The target is a response regulator transcription factor from Alphaproteobacteria, or possibly a single domain of it.

Target sequence: MFHQPLVAIIDDDHSLRDALAGLVRSLGYRTQLSPSADLYLPMMMQDRPDCIVTDIQMPGMDGITLKHWLDDHGHAIPLIMITSRTEENLLARARDAQPFCLLRKPFDADQLIACIDRALGVAGA

Starting minibinder sequence: SERRRRARDLYALVLDLELYFEADAPEAEIRELMAKARRYARELEREGRRRGSAYRQYVRFIRRYRRRRR

Structure prediction before any mutation:
Amino acid sequence: MFHQPLVAIIDDDHSLRDALAGLVRSLGYRTQLSPSADLYLPMMMQDRPDCIVTDIQMPGMDGITLKHWLDDHGHAIPLIMITSRTEENLLARARDAQPFCLLRKPFDADQLIACIDRALGVAGA
Amino acid sequence: SERRRRARDLYALVLDLELYFEADAPEAEIRELMAKARRYARELEREGRRRGSAYRQYVRFIRRYRRRRR
């Protein structure tokens, strides 16, 4: 069977989440959408994504905590963090979690596309 | 196809707009992106693609932008 890559998109901003989904699907990938990491984890257990795109700042479990949770539970899924925050303690925590990419808002859509393609092994294969 | 490429380009521009707007990017940068997006949206209109997801996302962004900037 052919495998179409699945990209999870976690962001509490409805408009941004919708824009991300539209772009990712236009690249030929499937999407999973969630407004929070807490609601996302059951979805992941049902259908494992090939890549996760998450905002850092979210109610409940934030994107940094999600990355650590995945590591602690043995899930080696490339995770891309996006953030509008500039606080050094938050950025240091994000870097320490070793995301596949860390993108500071505003970033160009091409930066995100490049990160996703690299995470999926498409551009470099 | 060229039609799929235009729709993808509009998705990318709408994402850029959402990101810059959320970040309170300089007005000139937002306006430049909006002008690019408008050109792609007009091409989709000429092709009868006003019901497409990318076009509808663009229209929603423009409505939100106008409300915020009034």
């Amino acid at each position: 069977m052919f495998h179409q890559p699945l990209v999870a998109i976690i962001d509490d901003d409805h408009s941004l989440r919708d824009a991300l989904a539209g772009l990712v699907r236009s690249l030929g990938y499937r999407t999973q959408l969630s407004p929070s990491a807490d609601l996302y984890l059951p979805m992941m257990m049902q259908d494992r994504p090939d890549c996760i795109v998450t905002d850092i700042q979210m109610p409940g479990m934030d994107g940094i905590t999600l990355k650590h949770w995945l590591d602690d539970h043995g899930h080696a899924i490339p995770l891309i963090m996006i953030t509008s925050r500039t606080e050094e303690n938050l950025l240091a925590r994000a870097r320490d979690a070793q995301p596949f990419c860390l993108l500071r808002k505003p970033f160009d859509a091409d930066q995100l596309i490049a990160c996703i393609d690299r995470a999926l092994g498409v551009a470099g294969a | 196809s060229e039609r799929r490429r235009r729709a993808r380009d509009l998705y990318a521009l709408v994402l850029d707009l959402e990101l810059y707007f959320e970040a309170d990017a300089p007005e000139a940068e937002i306006r430049e992106l909006m002008a690019k997006a408008r050109r792609y949206a007009r091409e989709l209109e000429r092709e009868g693609r006003r019901r497409g997801s990318a076009y509808r996302q663009y229209v929603r962004f423009i409505r939100r932008y106008r409300r915020r900037r009034r």

All structures and effects described here are model-based predictions, and none has been tested by experiment.

The first candidate combines L15Q, D16N, Y20I and E22T, and is predicted to bind far less strongly than the parent sequence. All four lie on the binder's first helix. In the parent, Leu15 rests against the target's Ala19, Leu20 and Ala109, Asp16 hydrogen-bonds to the backbone of that alanine at 109, Tyr20 covers target Pro106, and Glu22 forms a salt bridge with target Lys105. The candidate has no reliable placement. A polar glutamine among hydrophobic groups is a plausible cause, though no change is isolated.

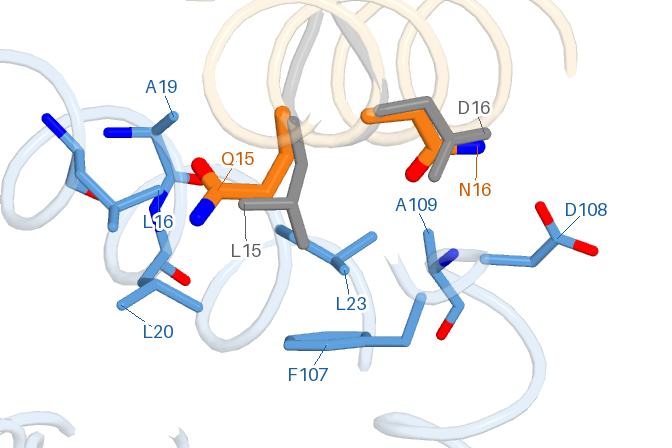
L15Q and D16N, laid onto the parent's pose near target Ala19, Leu20, Asp108 and Ala109, with old side chains gray, new ones orange and target residues blue. These views use one predicted model apiece and draw its polar contacts as dashes; only those that persist from model to model count as bonds in the text.

With Y11H and S53E, the predicted strength of binding grows. Binder His11 lies against target Gly22, Leu23 and Ser26, just as the tyrosine did. On the third helix, Ser53 had no lasting contact, whereas the longer, negatively charged Glu53 forms a salt bridge with target Arg25. That pairing is the likelier source of the gain, although the histidine may contribute. Both changes enter the parent sequence.

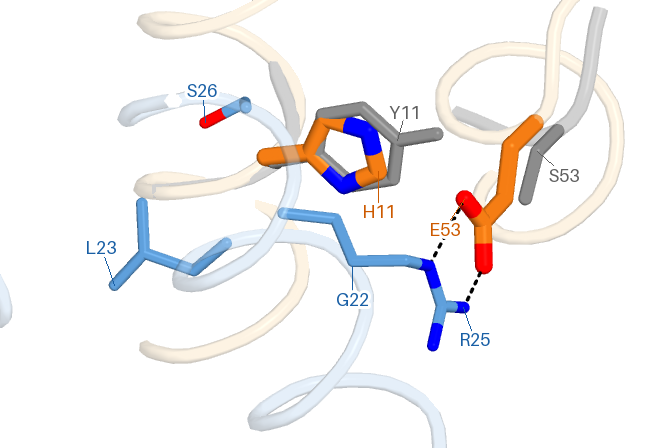
Y11H and S53E beside target Gly22, Leu23, Arg25 and Ser26.

The candidate carrying E22P and Q57D is impaired in predicted binding. Binder Pro22 gives up the salt bridge to target Lys105, and proline, lacking a backbone amide hydrogen, tends to disturb helices. On the third helix, Gln57 hydrogen-bonded to the backbone of target Asp18, but the shorter aspartate only grazes that residue and Gly22. A new contact between binder Glu18 and target Ala19 apparently does not compensate.

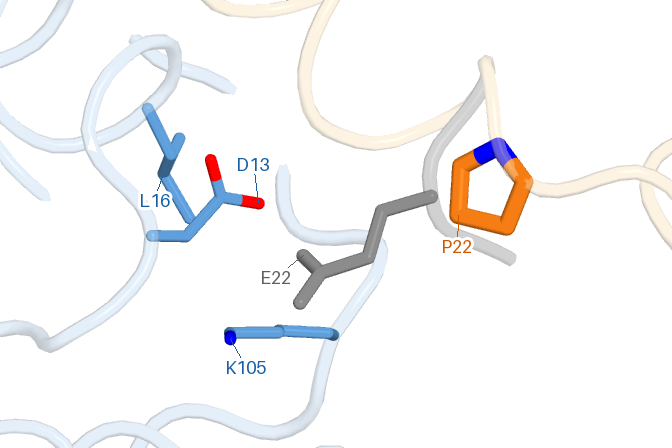
E22P near target Asp13, Leu16 and Lys105.

Together, R8A, L19Y, E53N and R60I greatly destabilize the modelled complex. No dependable arrangement emerges, so only the parent's contacts offer clues. Binder Leu19 nestles among target Leu16, Lys105, Pro106 and Phe107, where tyrosine may be too bulky. Alanine also removes the reach of binder Arg8 toward target Ser26 and Leu27, and Asn53 lacks the charge to pair with target Arg25. Binder Arg60 only skims target Asp18.

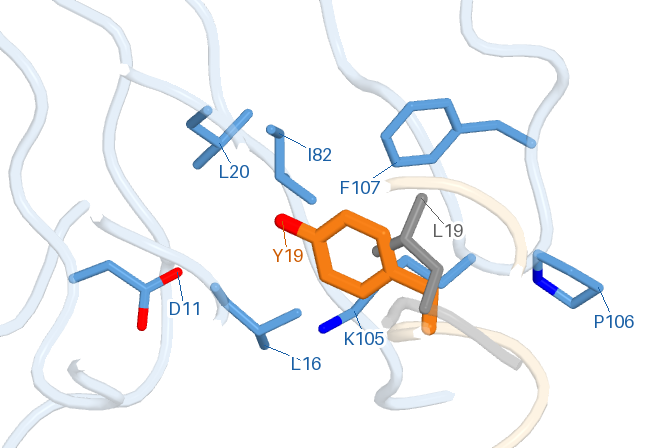
L19Y among target Leu16, Leu20, Lys105, Pro106 and Phe107.

The pair E18Q and E22M is roughly neutral for predicted binding. Binder Gln18 keeps the contact with target Ser15 and adds Ala19. Met22 forfeits the salt bridge to target Lys105, but also removes a negative charge beside target Asp13, against which it now lies. Binder Arg64 gains a salt bridge to that aspartate. Gains and losses may cancel, and the parent is retained.

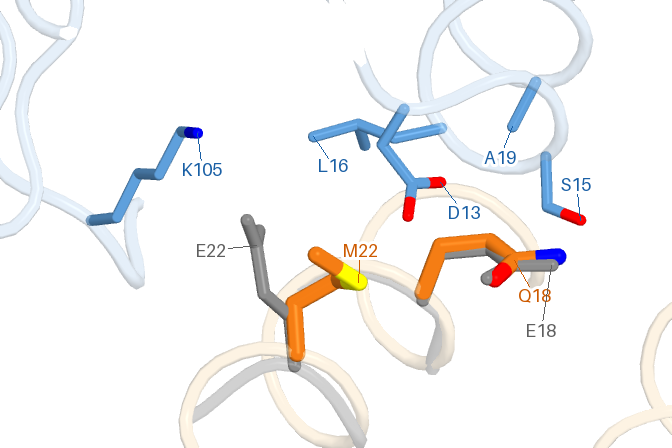
E18Q and E22M near target Asp13, Ser15, Ala19 and Lys105.

The E18R and E53K candidate is expected to bind less strongly than the parent sequence. Both changes reverse a charge. Binder Arg18 still touches target Ser15, but Lys53 places a positive charge beside target Arg25, probably turning attraction into repulsion. Binder Leu15 also loses target Ala19, and the bridge from binder Glu22 to target Lys105 disappears.

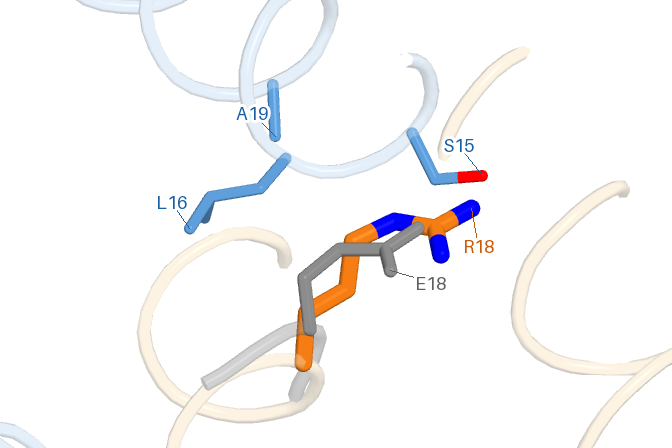
E18R near target Ser15, Leu16 and Ala19.

With E18P and A23N, computed binding strength shrinks sharply. The model cannot place this binder with confidence. In the parent, Glu18 contacts target Ser15 and Ala23 brushes target Pro106. A proline at binder position 18 probably distorts the first helix directly beside Leu19, although the asparagine may share responsibility.

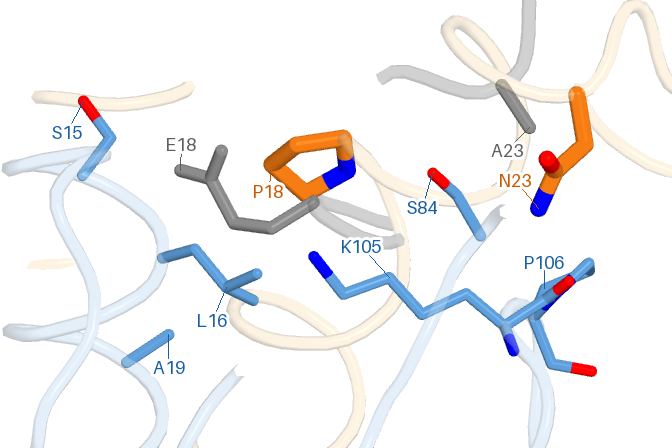
E18P and A23N, laid onto the parent's pose near target Ser15, Ala19, Lys105 and Pro106.

A candidate with A12L, D16S, E22I and R60L is severely impaired in predicted binding. Again, no trustworthy complex is obtained. Binder Ala12 sits just within reach of target Leu23 and Ala109, where leucine might crowd the interface. Ser16 may be too short to keep the hydrogen bond to the Ala109 backbone, Ile22 cannot pair with target Lys105, and Leu60 removes a positive charge near target Asp18. These possibilities cannot be separated.

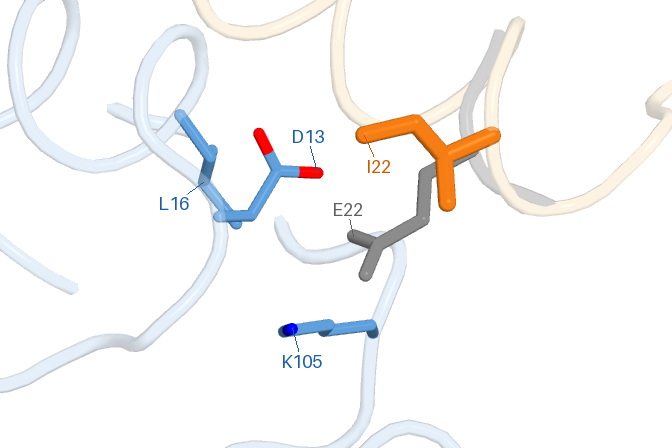
E22I, laid onto the parent's pose near target Asp13, Leu16 and Lys105.

On its own, D16N stabilizes the modelled complex. Binder Asp16 hydrogen-bonded to the backbone of target Ala109, but held a negative charge close to target Asp108. Asparagine has nearly the same shape and keeps the bond without the charge, so relief of repulsion is the natural inference. The first candidate's loss therefore probably arose from its other changes. D16N is carried forward.

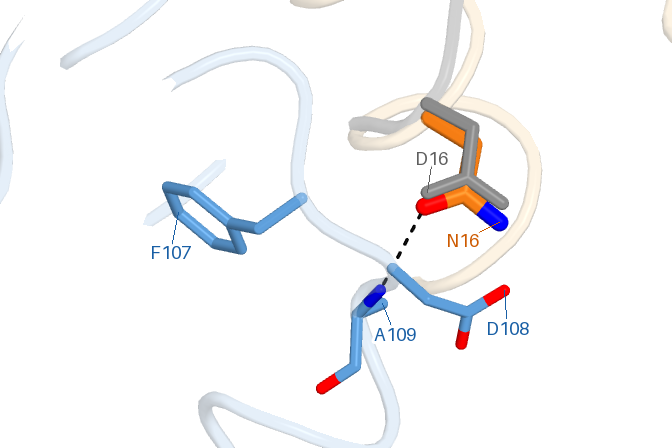
D16N beside target Phe107, Asp108 and Ala109.

The combination of R8N and V14L is unfavorable for predicted binding. Near the start of the first helix, binder Arg8 lies along target Ser26 and Leu27, whereas the shorter asparagine reaches only the serine. Leu14, like the valine, scarcely meets target Ala19, and that alanine loses binder Leu15 while gaining binder Glu18. Reduced hydrophobic contact may explain the decline.

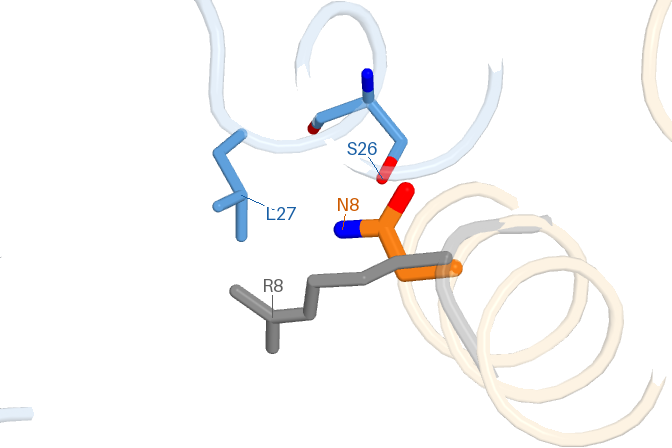
R8N beside target Ser26 and Leu27.

The candidate with R8E, L19V, E53D and R64A is predicted to bind much less strongly than the parent sequence. Its position on the target is uncertain, but every change shortens a contacting side chain. Binder Val19 may underfill the site beside target Leu16 and Phe107, Glu8 may miss target Leu27, and Asp53 may fall short of target Arg25. Ala64 cannot reproduce the arginine's hydrogen bond to target Ser15.

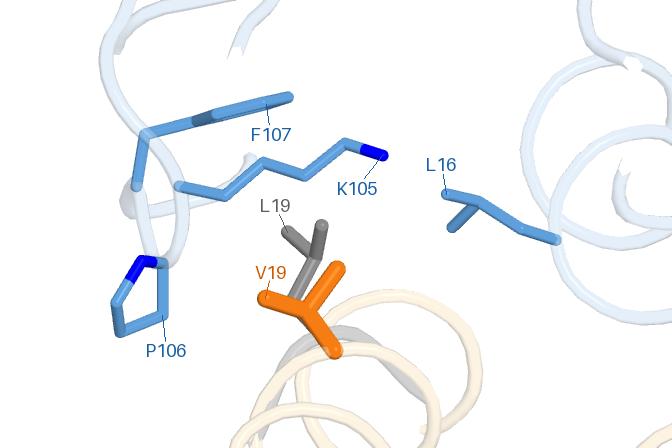
L19V, laid onto the parent's pose among target Leu16, Lys105, Pro106 and Phe107.

With E18D alone, the expected strength of binding shrinks. The binder's glutamate rested against target Ser15, and the aspartate hydrogen-bonds to it instead, so a new hydrogen bond is no guarantee of improvement. The contacts do not clearly explain the loss. Aspartate's shorter chain and lower helix propensity may be involved.

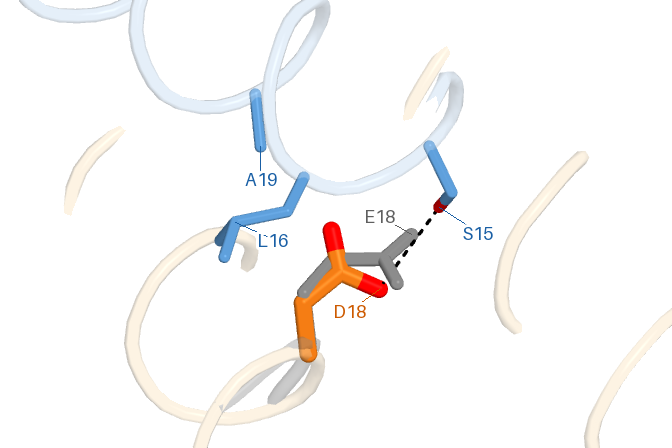
E18D near target Ser15, Leu16 and Ala19.

Predicted binding is essentially unchanged by L15Y, E22Q, A23S and Q57E together. Binder Tyr15 keeps the leucine's partners and extends to target Leu16, Leu23, Phe107 and Leu112, while Gln22 replaces the salt bridge with hydrogen bonds to target Asp13 and Lys105. However, Glu57 loses the hydrogen bond to the backbone of target Asp18, Ser23 only skims target Pro106, and binder Leu19 loses that proline. These effects may offset one another, and none of the changes is adopted here.

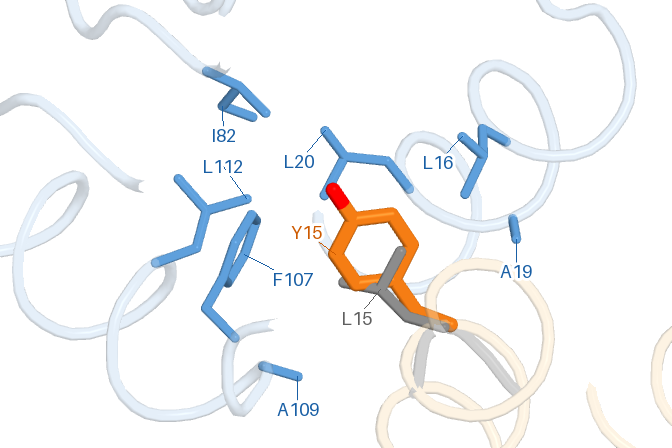
L15Y among target Leu16, Ala19, Leu20, Phe107, Ala109 and Leu112.

H11T with E53L strongly destabilizes the predicted complex. The smaller Thr11 of the binder keeps target Gly22 and Leu23 but loses Ser26. Leu53 cannot form the salt bridge with target Arg25 and merely grazes Gly22, and binder Arg8 slips away from target Leu27. The binder seems to lose its hold on this end of the target helix, though the share of each change is unknown.

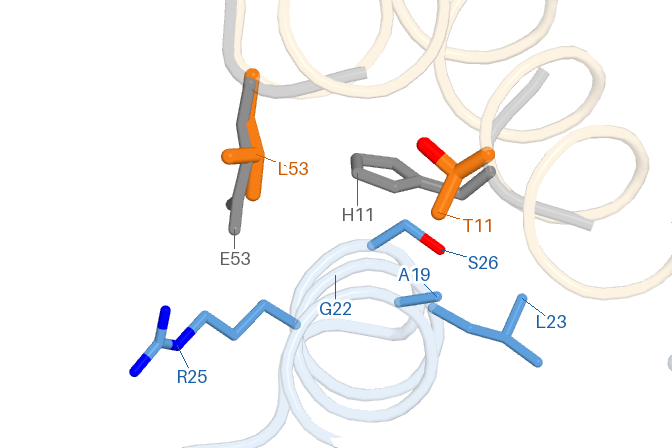
H11T and E53L near target Gly22, Leu23, Arg25 and Ser26.

The set R8N, V14T, Y20H and R64Y is highly unfavorable for computed binding. Binder Asn8 again misses target Leu27, Thr14 loses a faint contact with target Ala19, and Tyr64 abandons the hydrogen bond to target Ser15, although binder Glu18 gains one. His20 still covers target Pro106. The drop exceeds that of the earlier R8N candidate, suggesting a further cost from the accompanying changes.

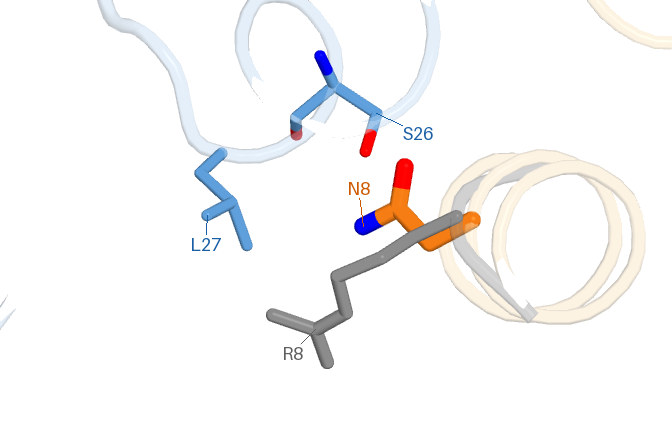
R8N next to target Ser26 and Leu27.

The L19W and Q57T candidate is expected to bind far less strongly than the parent sequence. Binder Trp19 retains target Leu16, Lys105 and Phe107 but loses Pro106. Binder Ala23 also leaves that proline, and binder Leu15 leaves target Ala109, as though the large ring pushes the helix aside. Thr57 loses the backbone hydrogen bond to target Asp18. New contacts from binder Arg8 to target Ile113 and from binder Glu18 to target Leu16 evidently do not make up the difference.

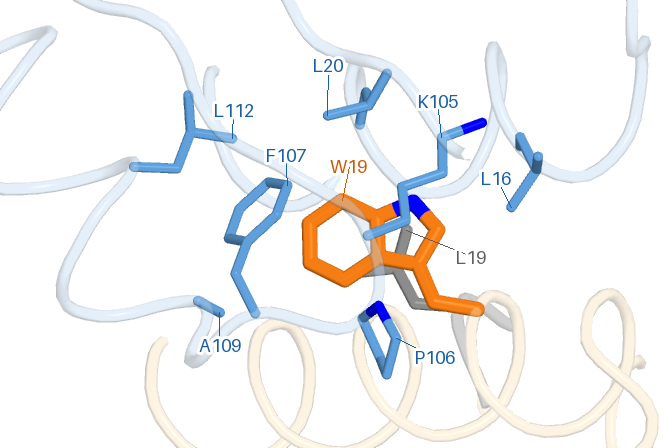
L19W among target Leu16, Lys105, Pro106, Phe107 and Ala109.

With E22Q, L33I, L44M and G52S, predicted binding strength grows. Binder Glu22 was attracted to target Lys105 but lay near the like charge of target Asp13. Glutamine, able both to donate and to accept, hydrogen-bonds to each. Positions 33 and 44 on the binder's second helix and 52 in a loop have no persistent target contact before or after, but could affect the fold. E22Q offers the most direct explanation, yet it is not isolated and also appeared in a neutral candidate. All four changes join the parent sequence.

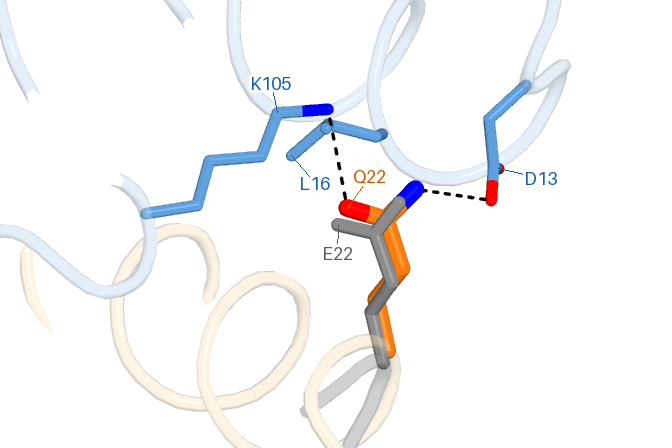
E22Q near target Asp13, Leu16 and Lys105.

The R69L candidate is about unchanged in predicted binding. At the end of the binder's third helix, neither arginine nor leucine makes a lasting contact with the target, which fits the lack of effect. The parent keeps its arginine.

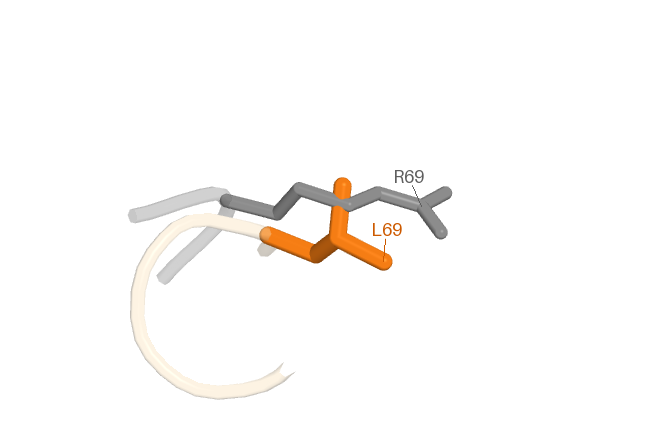
R69L, with no target residue close enough to be drawn.

A23M leaves the modelled complex about as stable as before. Binder Ala23 rests against target Pro106, whereas the longer methionine reaches target Ser84 and Lys105 instead. One contact surface seems simply to be traded for another, and the change is not kept.

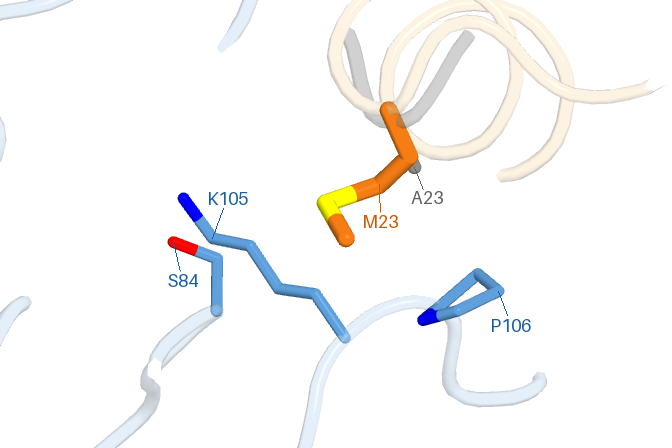
A23M near target Ser84, Lys105 and Pro106.

The best design overall carries Y11H, D16N, E22Q, L33I, L44M, G52S and S53E. It has a confidently modelled interface and is predicted to bind far more strongly than the starting design.

Final sequence: SERRRRARDLHALVLNLELYFQADAPEAEIREIMAKARRYAREMEREGRRRSEAYRQYVRFIRRYRRRRR

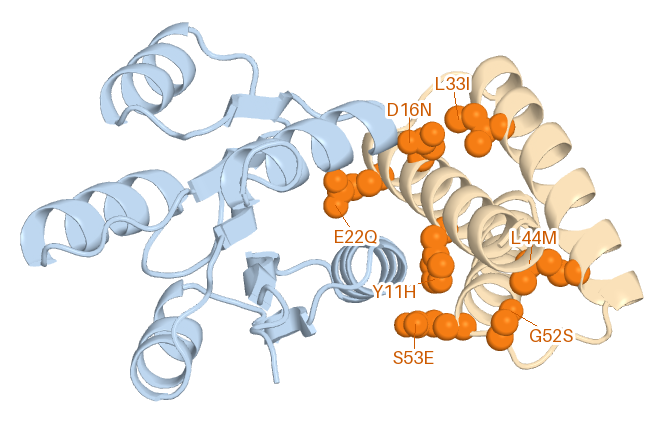
The whole final complex, with the target pale blue, the binder pale orange and side chains that differ from the start as orange spheres.

The predictions favor a binder whose first helix presents a hydrophobic center. Position 19 suits leucine, set among target Leu16, Lys105, Pro106 and Phe107. Every candidate with a larger or smaller residue there fares much worse, though always with other changes present. Position 15, against target Ala19, Leu20 and Ala109, suits leucine and appears to tolerate tyrosine. Along the same helix, the favored residues are a long Arg8 reaching target Leu27, a ring such as His11 over target Gly22, Leu23 and Ser26, and Tyr20 beside target Pro106.

Around this center, the predictions favor polar groups matched to the target's charges. The best-supported choice is neutral Asn16, which bonds to the backbone of target Ala109 without repelling Asp108. Gln22 suits the oppositely charged target pair Asp13 and Lys105. On the third helix, Glu53 pairs with target Arg25, Gln57 bonds to the backbone of target Asp18, and Arg64 bonds to target Ser15. The features to avoid are like charges facing each other, proline in the first helix, aspartate at binder position 18, and side chains too short to reach their partners.